The starting design is a 112-residue nanobody set against an N-acetyltransferase domain-containing protein from Streptomyces.

Target sequence: MTAMQTRHARPDDAAAVAGVHVRSWQVAFSGLVPQHYLDAMTPSREEPAWKTRIAAARWPALGVLVAETEAGIVGFAGFGPSEGIPAIAETGTLYAEPEVWGTGIGKQLMLATMATLERADYTQASNC

Starting nanobody: EVQLVESGGGLVQAGGSLRLSCVASGINIFLAEHAWYRQPPGNERDWVATIIVTLTKYADSVKGRFTVSRDNAKNTLYLQMNSLEPEDTATYYCWDKMFYIWGQGTLVTVSS

Computed backbone of the complex, before any changes:
């Protein structure tokens, strides 16, 4: 994988993040659930929730990282404190555009997430 | 606005059953991994169950007694709790991992 950078998501990234979210789910769950349900998903419906999630970041403890190439945002990873133990970090979501699956972008996002969490004041981190 | 609202808690006798609901608004409940957590009085939150699409996983303490499910048409997550025991007494929360959002909780009290 080349020509990819990770960075902090900004609220203006919400549309792109929602797109990655929806498209990755439509491909990943094709054939596993009723198709009309996947077909009804739209990035614009999810964009407001993503804007709120991204704006609520508290770096480095809680946030969203994006993977960006010349073509734009192709992946993201969300993280924050564990739900039951605030001193424990959790990597919870990692998604990429289907066309970049298997290119190493997922690994790069995970490594950047772990590096970010190492700077946060958690006692340990877990991967869900 | 994105919200999760739990309901269905209450007082139940040991051995009884209860179904909790978590209604989502502002998001498509299908598009995320969801979980139920519980917080016993005076203790920290404990993971109970997780659902992503059709895949489910349960804490050992509730396996075979609790079932998580989803009604996509109602945008609602459920927790069916059977064979309840006093140690199941807790405030139960639903949680959306994608948007990092908690509900306000619903109290379940199991009496002996």
């Amino acid at each position: 994988m080349t020509a990819m950078q990770t960075r902090h998501a900004r609220p203006d990234d919400a549309a792109a993040v929602a797109g990655v979210h929806v498209r990755s789910w439509q491909v990943a769950f094709s054939g596993l659930v009723p198709q009309h349900y996947l077909d009804a998903m739209t990035p614009s419906r999810e964009e407001p929730a993503w804007k709120t999630r991204i704006a609520a970041a508290r770096w480095p403890a809680l946030g969203v990282l994006v993977a960006e190439t010349e073509a734009g945002i192709v992946g993201f990873a969300g993280f924050g404190p564990s739900e039951g133990i605030p001193a424990i970090a959790e990597t919870g979501t990692l998604y990429a555009e289907p066309e970049v699956w298997g290119t190493g972008i997922g690994k790069q996002l995970m490594l950047a997430t772990m590096a970010t969490l190492e700077r946060a004041d958690y006692t340990q981190a877990s991967n869900c | 606005e994105v919200q999760l609202v739990e309901s269905g808690g209450g007082l139940v006798q040991a051995g009884g059953s209860l179904r909790l609901s978590c209604v989502a608004s502002g998001i498509n409940i299908f598009l995320a991994e969801h979980a139920w957590y519980r917080q016993p009085p005076g203790n920290e939150r404990d993971w109970v169950a997780t659902i992503i699409v059709t895949l489910t996983k349960y804490a050992d303490s509730v396996k075979g007694r609790f079932t998580v499910s989803r009604d996509n048409a109602k945008n609602t997550l459920y927790l069916q709790m059977n064979s309840l025991e006093p140690e199941d007494t807790a405030t139960y929360y639903c949680w959306d991992k994608m948007f990092y959002i908690w509900g306000q909780g619903t109290l379940v009290t199991v009496s002996s």

Every structure and binding effect described here is inferred by computation, and none has been measured. Numbering runs sequentially along each chain, without an antibody scheme.

The nanobody uses all three binding loops. In CDR1, F30 and L31 lie against target M41 and its neighbours, while in CDR2, I52 and V53 meet target W25. CDR3 places M98 and F99 among the target's H21 and W50 rings, pairs K97 with target E90, and rests Y100 beside target R53.

Each mutant is built on the best design so far, the incumbent, and judged against it. Substitutions are always in the binder.

Do L31->P and K97->Y make the association less stable? L31 touches target W25, M41 and E46 and hydrogen-bonds through its backbone to H21. K97 forms a salt bridge with target E90.

Result: Yes, it is predicted to become less stable, so the starting design stays. No reliable pose emerges. Proline lacks a backbone NH and tyrosine lacks lysine's charge, and either loss could matter.

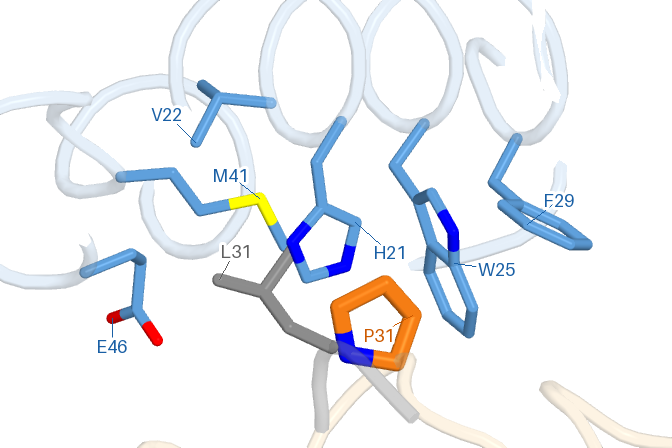
L31->P is overlaid on the earlier pose, with the old side chain gray, the new one orange, and target residues including H21, W25 and M41 blue. Here and below, any dashes link polar atoms that lie close in one sampled model; the text follows the consensus of the predictions, so the two can differ.

Does the nanobody bind better with G26->D and Y100->D? G26 only grazes target A49, whereas Y100 lies against target R53, L62, G80 and P81.

Result: No, predicted binding is far worse, and the placement is uncertain. Aspartate at 100 may give up the ring's broad contact while bringing negative charge near target E83.

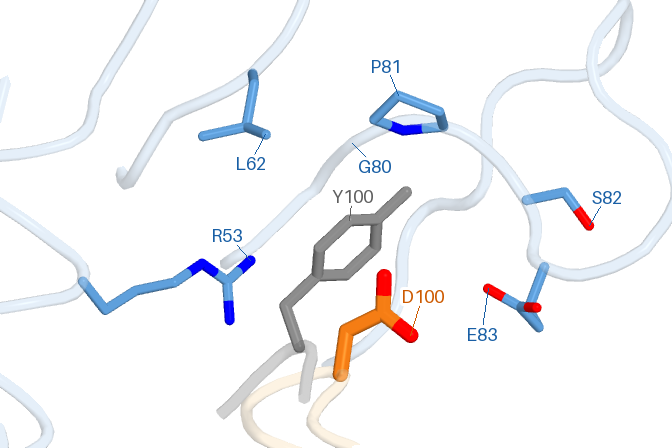
Y100->D is shown with target R53, L62, P81 and E83.

Are L55->I and Y100->R together affinity-enhancing, affinity-reducing or affinity-neutral? L55 has no lasting target contact, while Y100 adds a hydrogen bond to the target's P81 backbone to its packing.

Result: Affinity-enhancing, by prediction, and this mutant becomes the incumbent. R100 keeps that bond and most of the packing, and gains a salt bridge with target E83, which plausibly outweighs repulsion from target R53. I55 still makes no steady contact, so arginine is the likelier contributor, though it is not tested alone.

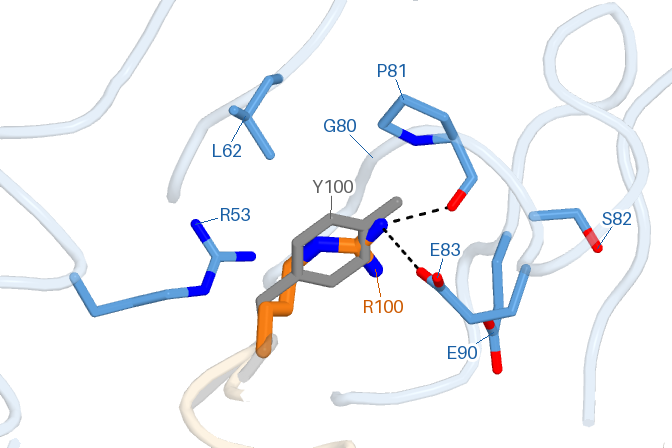
Y100->R is shown with target R53, P81 and E83.

With V53->L and M98->S, is binding tightened or loosened? V53 touches target W25 and F29, and M98 nestles among target H21, W50, T93 and Y95.

Result: Greatly loosened, by the look of the model. L53 additionally reaches target V33, but S98 trades all of methionine's packing for a backbone hydrogen bond to target R53. Serine is probably too small and polar for this aromatic pocket.

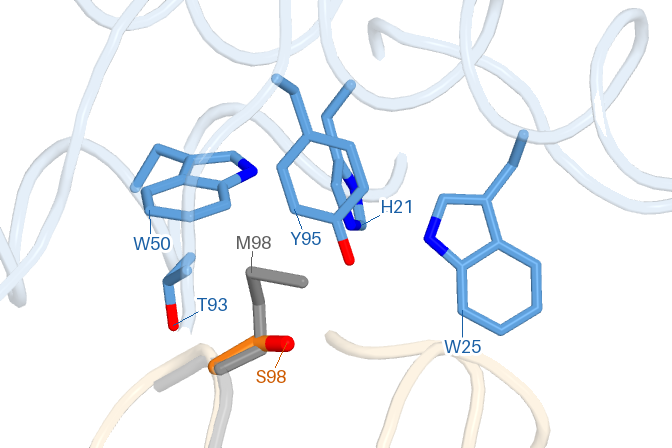
M98->S appears among target H21, W50, T93 and Y95.

Would you expect F30->Y and R100->T to improve, impair or maintain binding? F30 contacts target W25, V33 and M41, and R100 engages target R53, P81 and E83.

Result: They are expected to impair it severely. Y30 turns to hydrogen-bond with target R45, while T100 scarcely reaches the surface. Threonine seems too short to replace arginine's packing, and it cannot form the salt bridge.

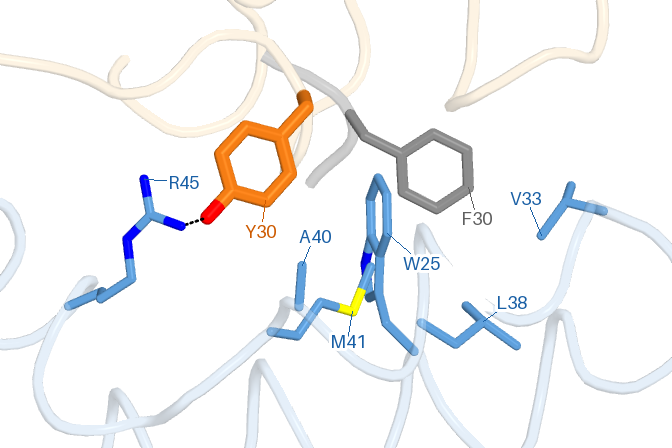
F30->Y appears with target W25, V33, M41 and R45.

Do V53->F and M98->F destabilise the association? V53 sits against target W25 and F29, and M98 occupies the pocket by target H21 and W50.

Result: Yes, the computed association is far less stable. Two added rings may crowd the interface, but there is no dependable pose to confirm this.

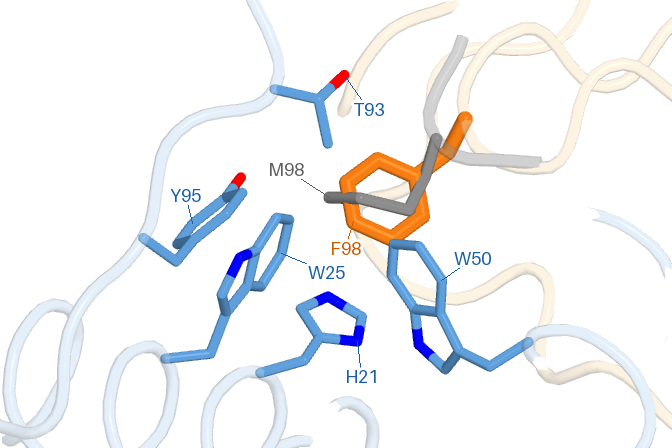
M98->F is drawn with target H21, W25, W50 and Y95.

Is the target bound better with G26->A and L31->E? G26 skims target R45 and A49, while L31 rests on target W25, M41 and E46 and bonds to H21.

Result: No, worse, according to the prediction. A26 remains peripheral. E31 keeps only the packing against target M41 and sits close to target E46, suggesting repulsion between the two acids.

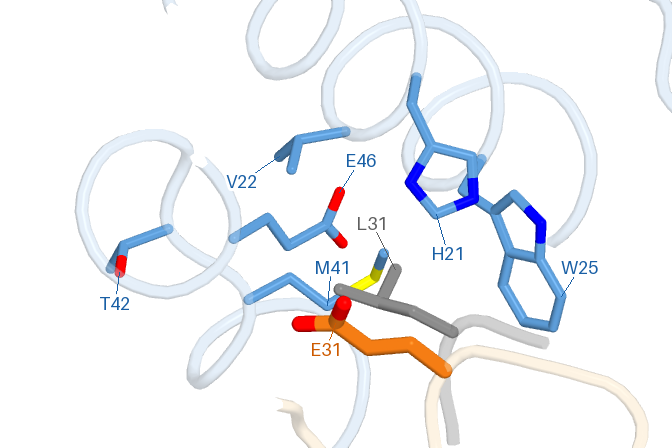
L31->E is drawn with target H21, W25, M41 and E46.

How would you categorise F99->Q with R100->Y: enhancing, reducing or neutral for affinity? F99 covers target A49 and W50, and R100 pairs with target E83.

Result: Affinity-reducing in the model. Q99 loses touch with target W50. Y100 hydrogen-bonds to the backbone of target G80 and P81 but has no salt bridge, so both substitutions may carry a cost.

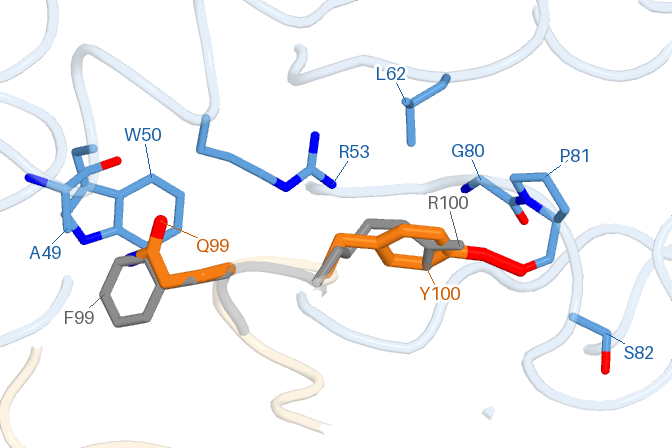
R100->Y and F99->Q are shown with target A49, W50, R53 and P81.

Do K97->Y and F99->I tighten or loosen binding? K97 touches target G92 and pairs with E90, while F99 leans on target A49 and W50.

Result: They loosen predicted binding sharply, leaving no trustworthy pose. Removing a charge pair and an aromatic contact together may unseat CDR3.

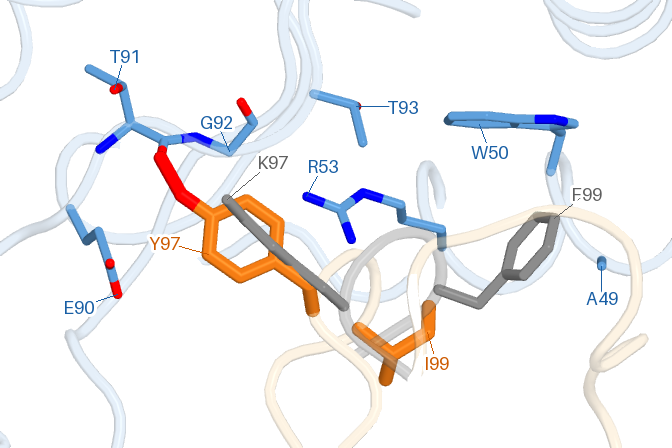
K97->Y and F99->I are shown with target A49, W50, E90 and G92.

Are L31->Y and F99->I likely to improve, impair or maintain binding? L31 meets target W25, M41 and E46, and F99 meets target A49 and W50.

Result: Likely to impair it, as modelled. Y31 shifts from target W25 and E46 toward target Y37. I99 keeps phenylalanine's partners and adds target R53, so the contacts alone offer no clear explanation.

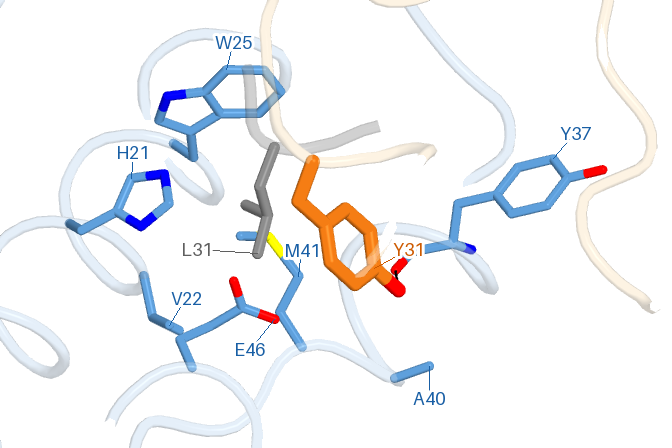
L31->Y appears beside target H21, W25, Y37 and M41.

Does the complex become less stable with M98->I and R100->Y? M98 contacts target H21, W50, T93 and Y95, and R100 holds its salt bridge to target E83.

Result: Yes, predicted stability falls. I98 no longer touches target H21, perhaps because it branches close to the backbone, and tyrosine again forfeits the salt bridge.

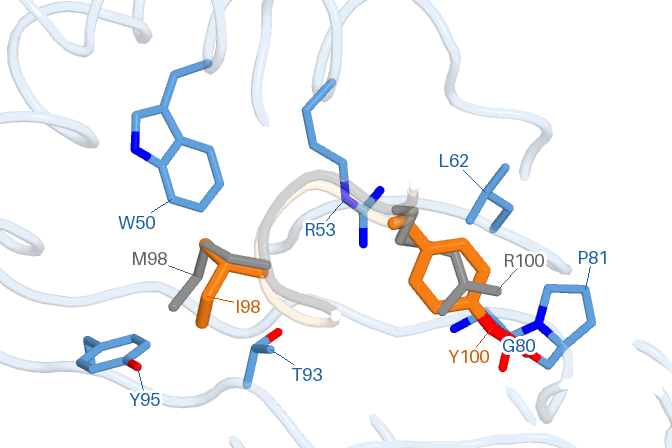
R100->Y and M98->I appear with target W50, R53, P81 and Y95.

Does the nanobody bind better with G26->N and N28->I? G26 lies at the fringe near target R45, and N28 makes a backbone hydrogen bond with target E46.

Result: No, computed binding is worse. N26 stays marginal, while I28 loses the bond and settles against target Y37 and A40. Binder F30 and L31 also lose contacts, suggesting that CDR1 is displaced.

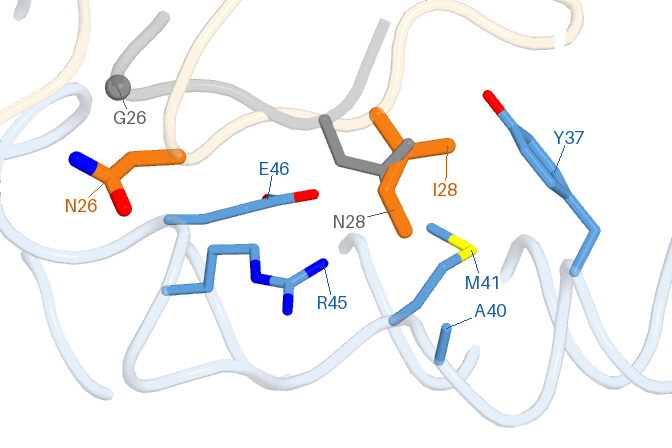
N28->I and G26->N are drawn with target Y37, A40, R45 and E46.

Is the combination of N28->D and I52->V affinity-enhancing, affinity-reducing or affinity-neutral? N28 bonds to target E46, and I52 presses against target W25.

Result: Predicted to be affinity-reducing. D28 loses the hydrogen bond, possibly because its charge is unwelcome near target E46, and the shorter V52 hardly reaches target W25.

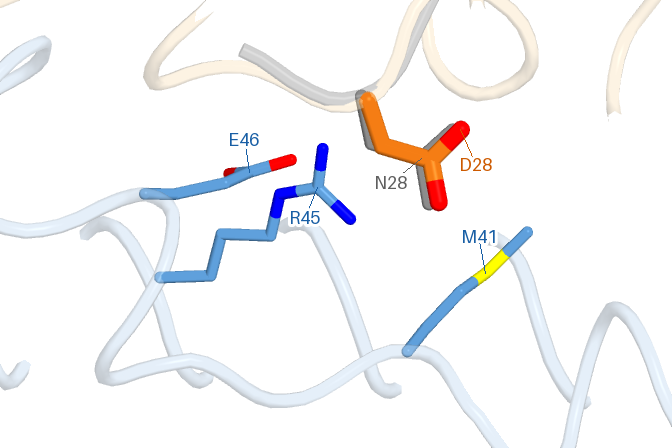
N28->D is drawn with target M41, R45 and E46.

With L31->Q and V53->L, is binding tightened or loosened? L31 touches target H21, W25, M41 and E46, and V53 touches target W25 and F29.

Result: Tightened, going by the prediction, and both substitutions join the incumbent. Q31 stays against target M41 and hydrogen-bonds to target E46 and the T42 backbone. Unlike glutamate, its neutral amide can donate hydrogen bonds, which probably suits this acidic neighbourhood. L53 extends to target V33, as it did alongside S98, suggesting that serine was the trouble in that earlier mutant.

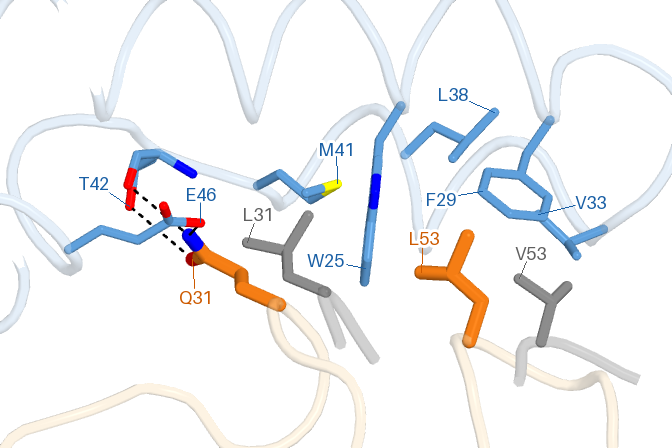
L31->Q and V53->L are shown with target W25, F29, V33, T42 and E46.

Should A32->S and M98->L improve, impair or maintain binding? A32 just brushes target W25, and M98 now contacts target H21, W25, W50 and Y95.

Result: They are expected to improve it, and this mutant takes over as incumbent. S32 remains marginal, and L98 keeps only target H21 and W50. These contacts do not explain the gain, though leucine's lower flexibility might help.

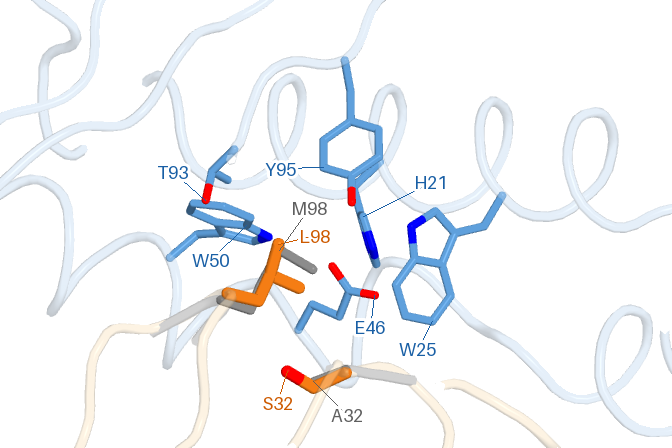
M98->L and A32->S are shown with target H21, W25, W50 and Y95.

Do K97->R and L98->F make the association less stable? K97 now only skirts target E90 and its surroundings, while L98 sits against target H21 and W50.

Result: Yes, less stable in the model. R97 forms a salt bridge with target E90 and F98 touches more of the pocket, but binder I52 and I55 lose their hold on target F29. Extra bulk in CDR3 may be prying CDR2 away.

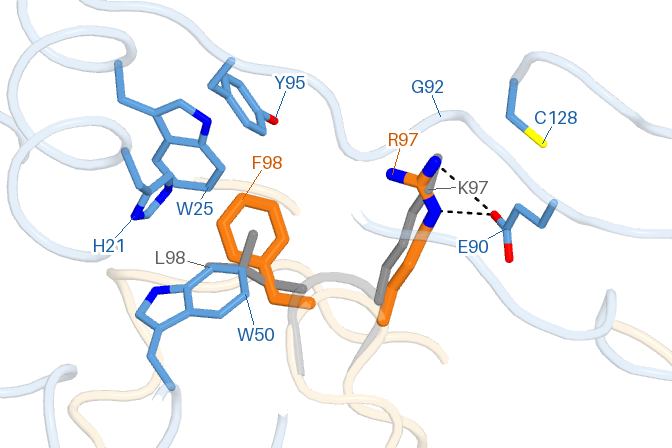
L98->F and K97->R appear with target H21, W50, E90 and Y95.

Is binding better with F30->G and T56->I? F30 lies on target A40 and M41, and T56 has no persistent contact.

Result: No, it is predicted to be about the same, so the incumbent stays. G30 makes a backbone hydrogen bond with target Y37, and I56 remains uninvolved. New contacts, including a backbone bond from binder Q31 to target H21, may offset the missing ring.

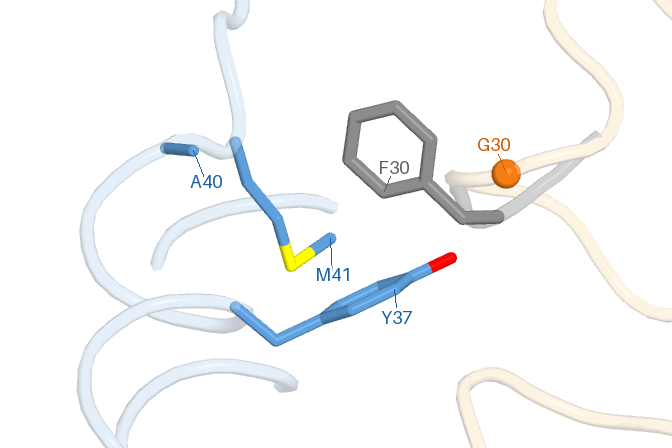
F30->G appears with target Y37, A40 and M41.

Do F30->N and F99->L enhance affinity, reduce it or leave it unchanged? F30 touches target A40 and M41, and F99 spans target E46, A49 and W50.

Result: They strongly reduce predicted affinity. N30 finds no steady partner, and L99 slides from target W50 toward target T52 and R53. Since the ring at 30 seemed dispensable in the glycine mutant, losing F99 is the likelier cause.

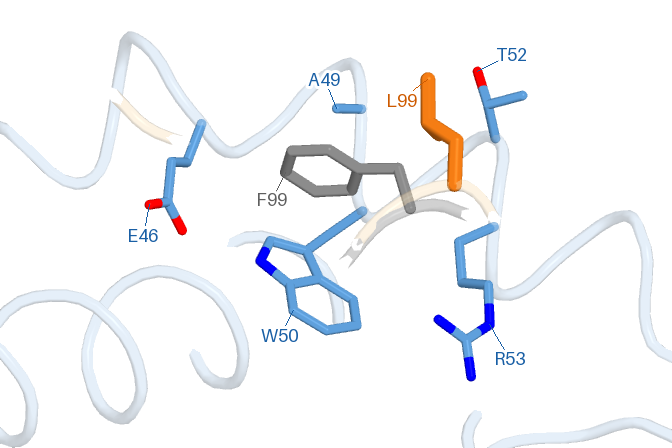
F99->L is drawn with target E46, A49, W50, T52 and R53.

The best design overall carries L31->Q, A32->S, V53->L, L55->I, M98->L and Y100->R. It is predicted to bind far better than the starting nanobody, with a confidently modelled interface.

Final sequence: EVQLVESGGGLVQAGGSLRLSCVASGINIFQSEHAWYRQPPGNERDWVATIILTITKYADSVKGRFTVSRDNAKNTLYLQMNSLEPEDTATYYCWDKLFRIWGQGTLVTVSS

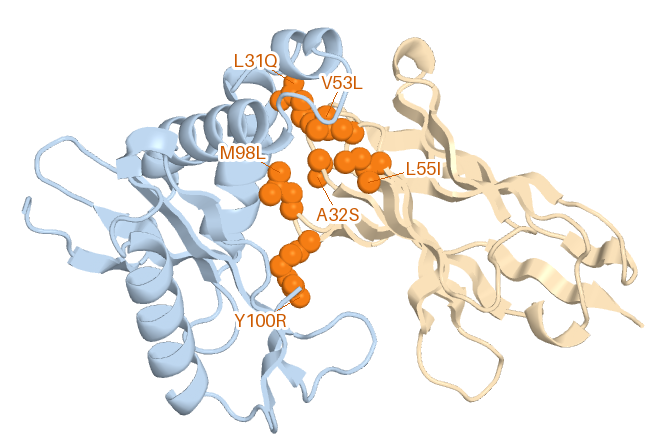
The whole final complex shows the target in pale blue and the binder in pale orange, with side chains that differ from the start as orange spheres.

For this target, the predictions favor a snug hydrophobic centre with well-matched polar residues around it, although paired substitutions make each position's share an inference. In CDR3, they favor leucine at 98 against target H21 and W50, phenylalanine at 99 over target A49 and W50, and arginine at 100 along target G80 and P81. That arginine can reach target E83, but the salt bridge is absent from the final model, where binder Y37, W95 and W102 contact that acid.

In CDR1, they favor neutral amides at 28 and 31, hydrogen-bonding to target R45, T42 and E46, while position 30 can apparently do without its ring. In CDR2, they favor aliphatic side chains at 52, 53 and 55 over the target's W25, F29 and V33 patch. They weigh against acids at binder positions 28, 31 and 100, short side chains at 100, bulkier residues at 97, serine, isoleucine or phenylalanine at 98, and giving up the aromatic ring at 99.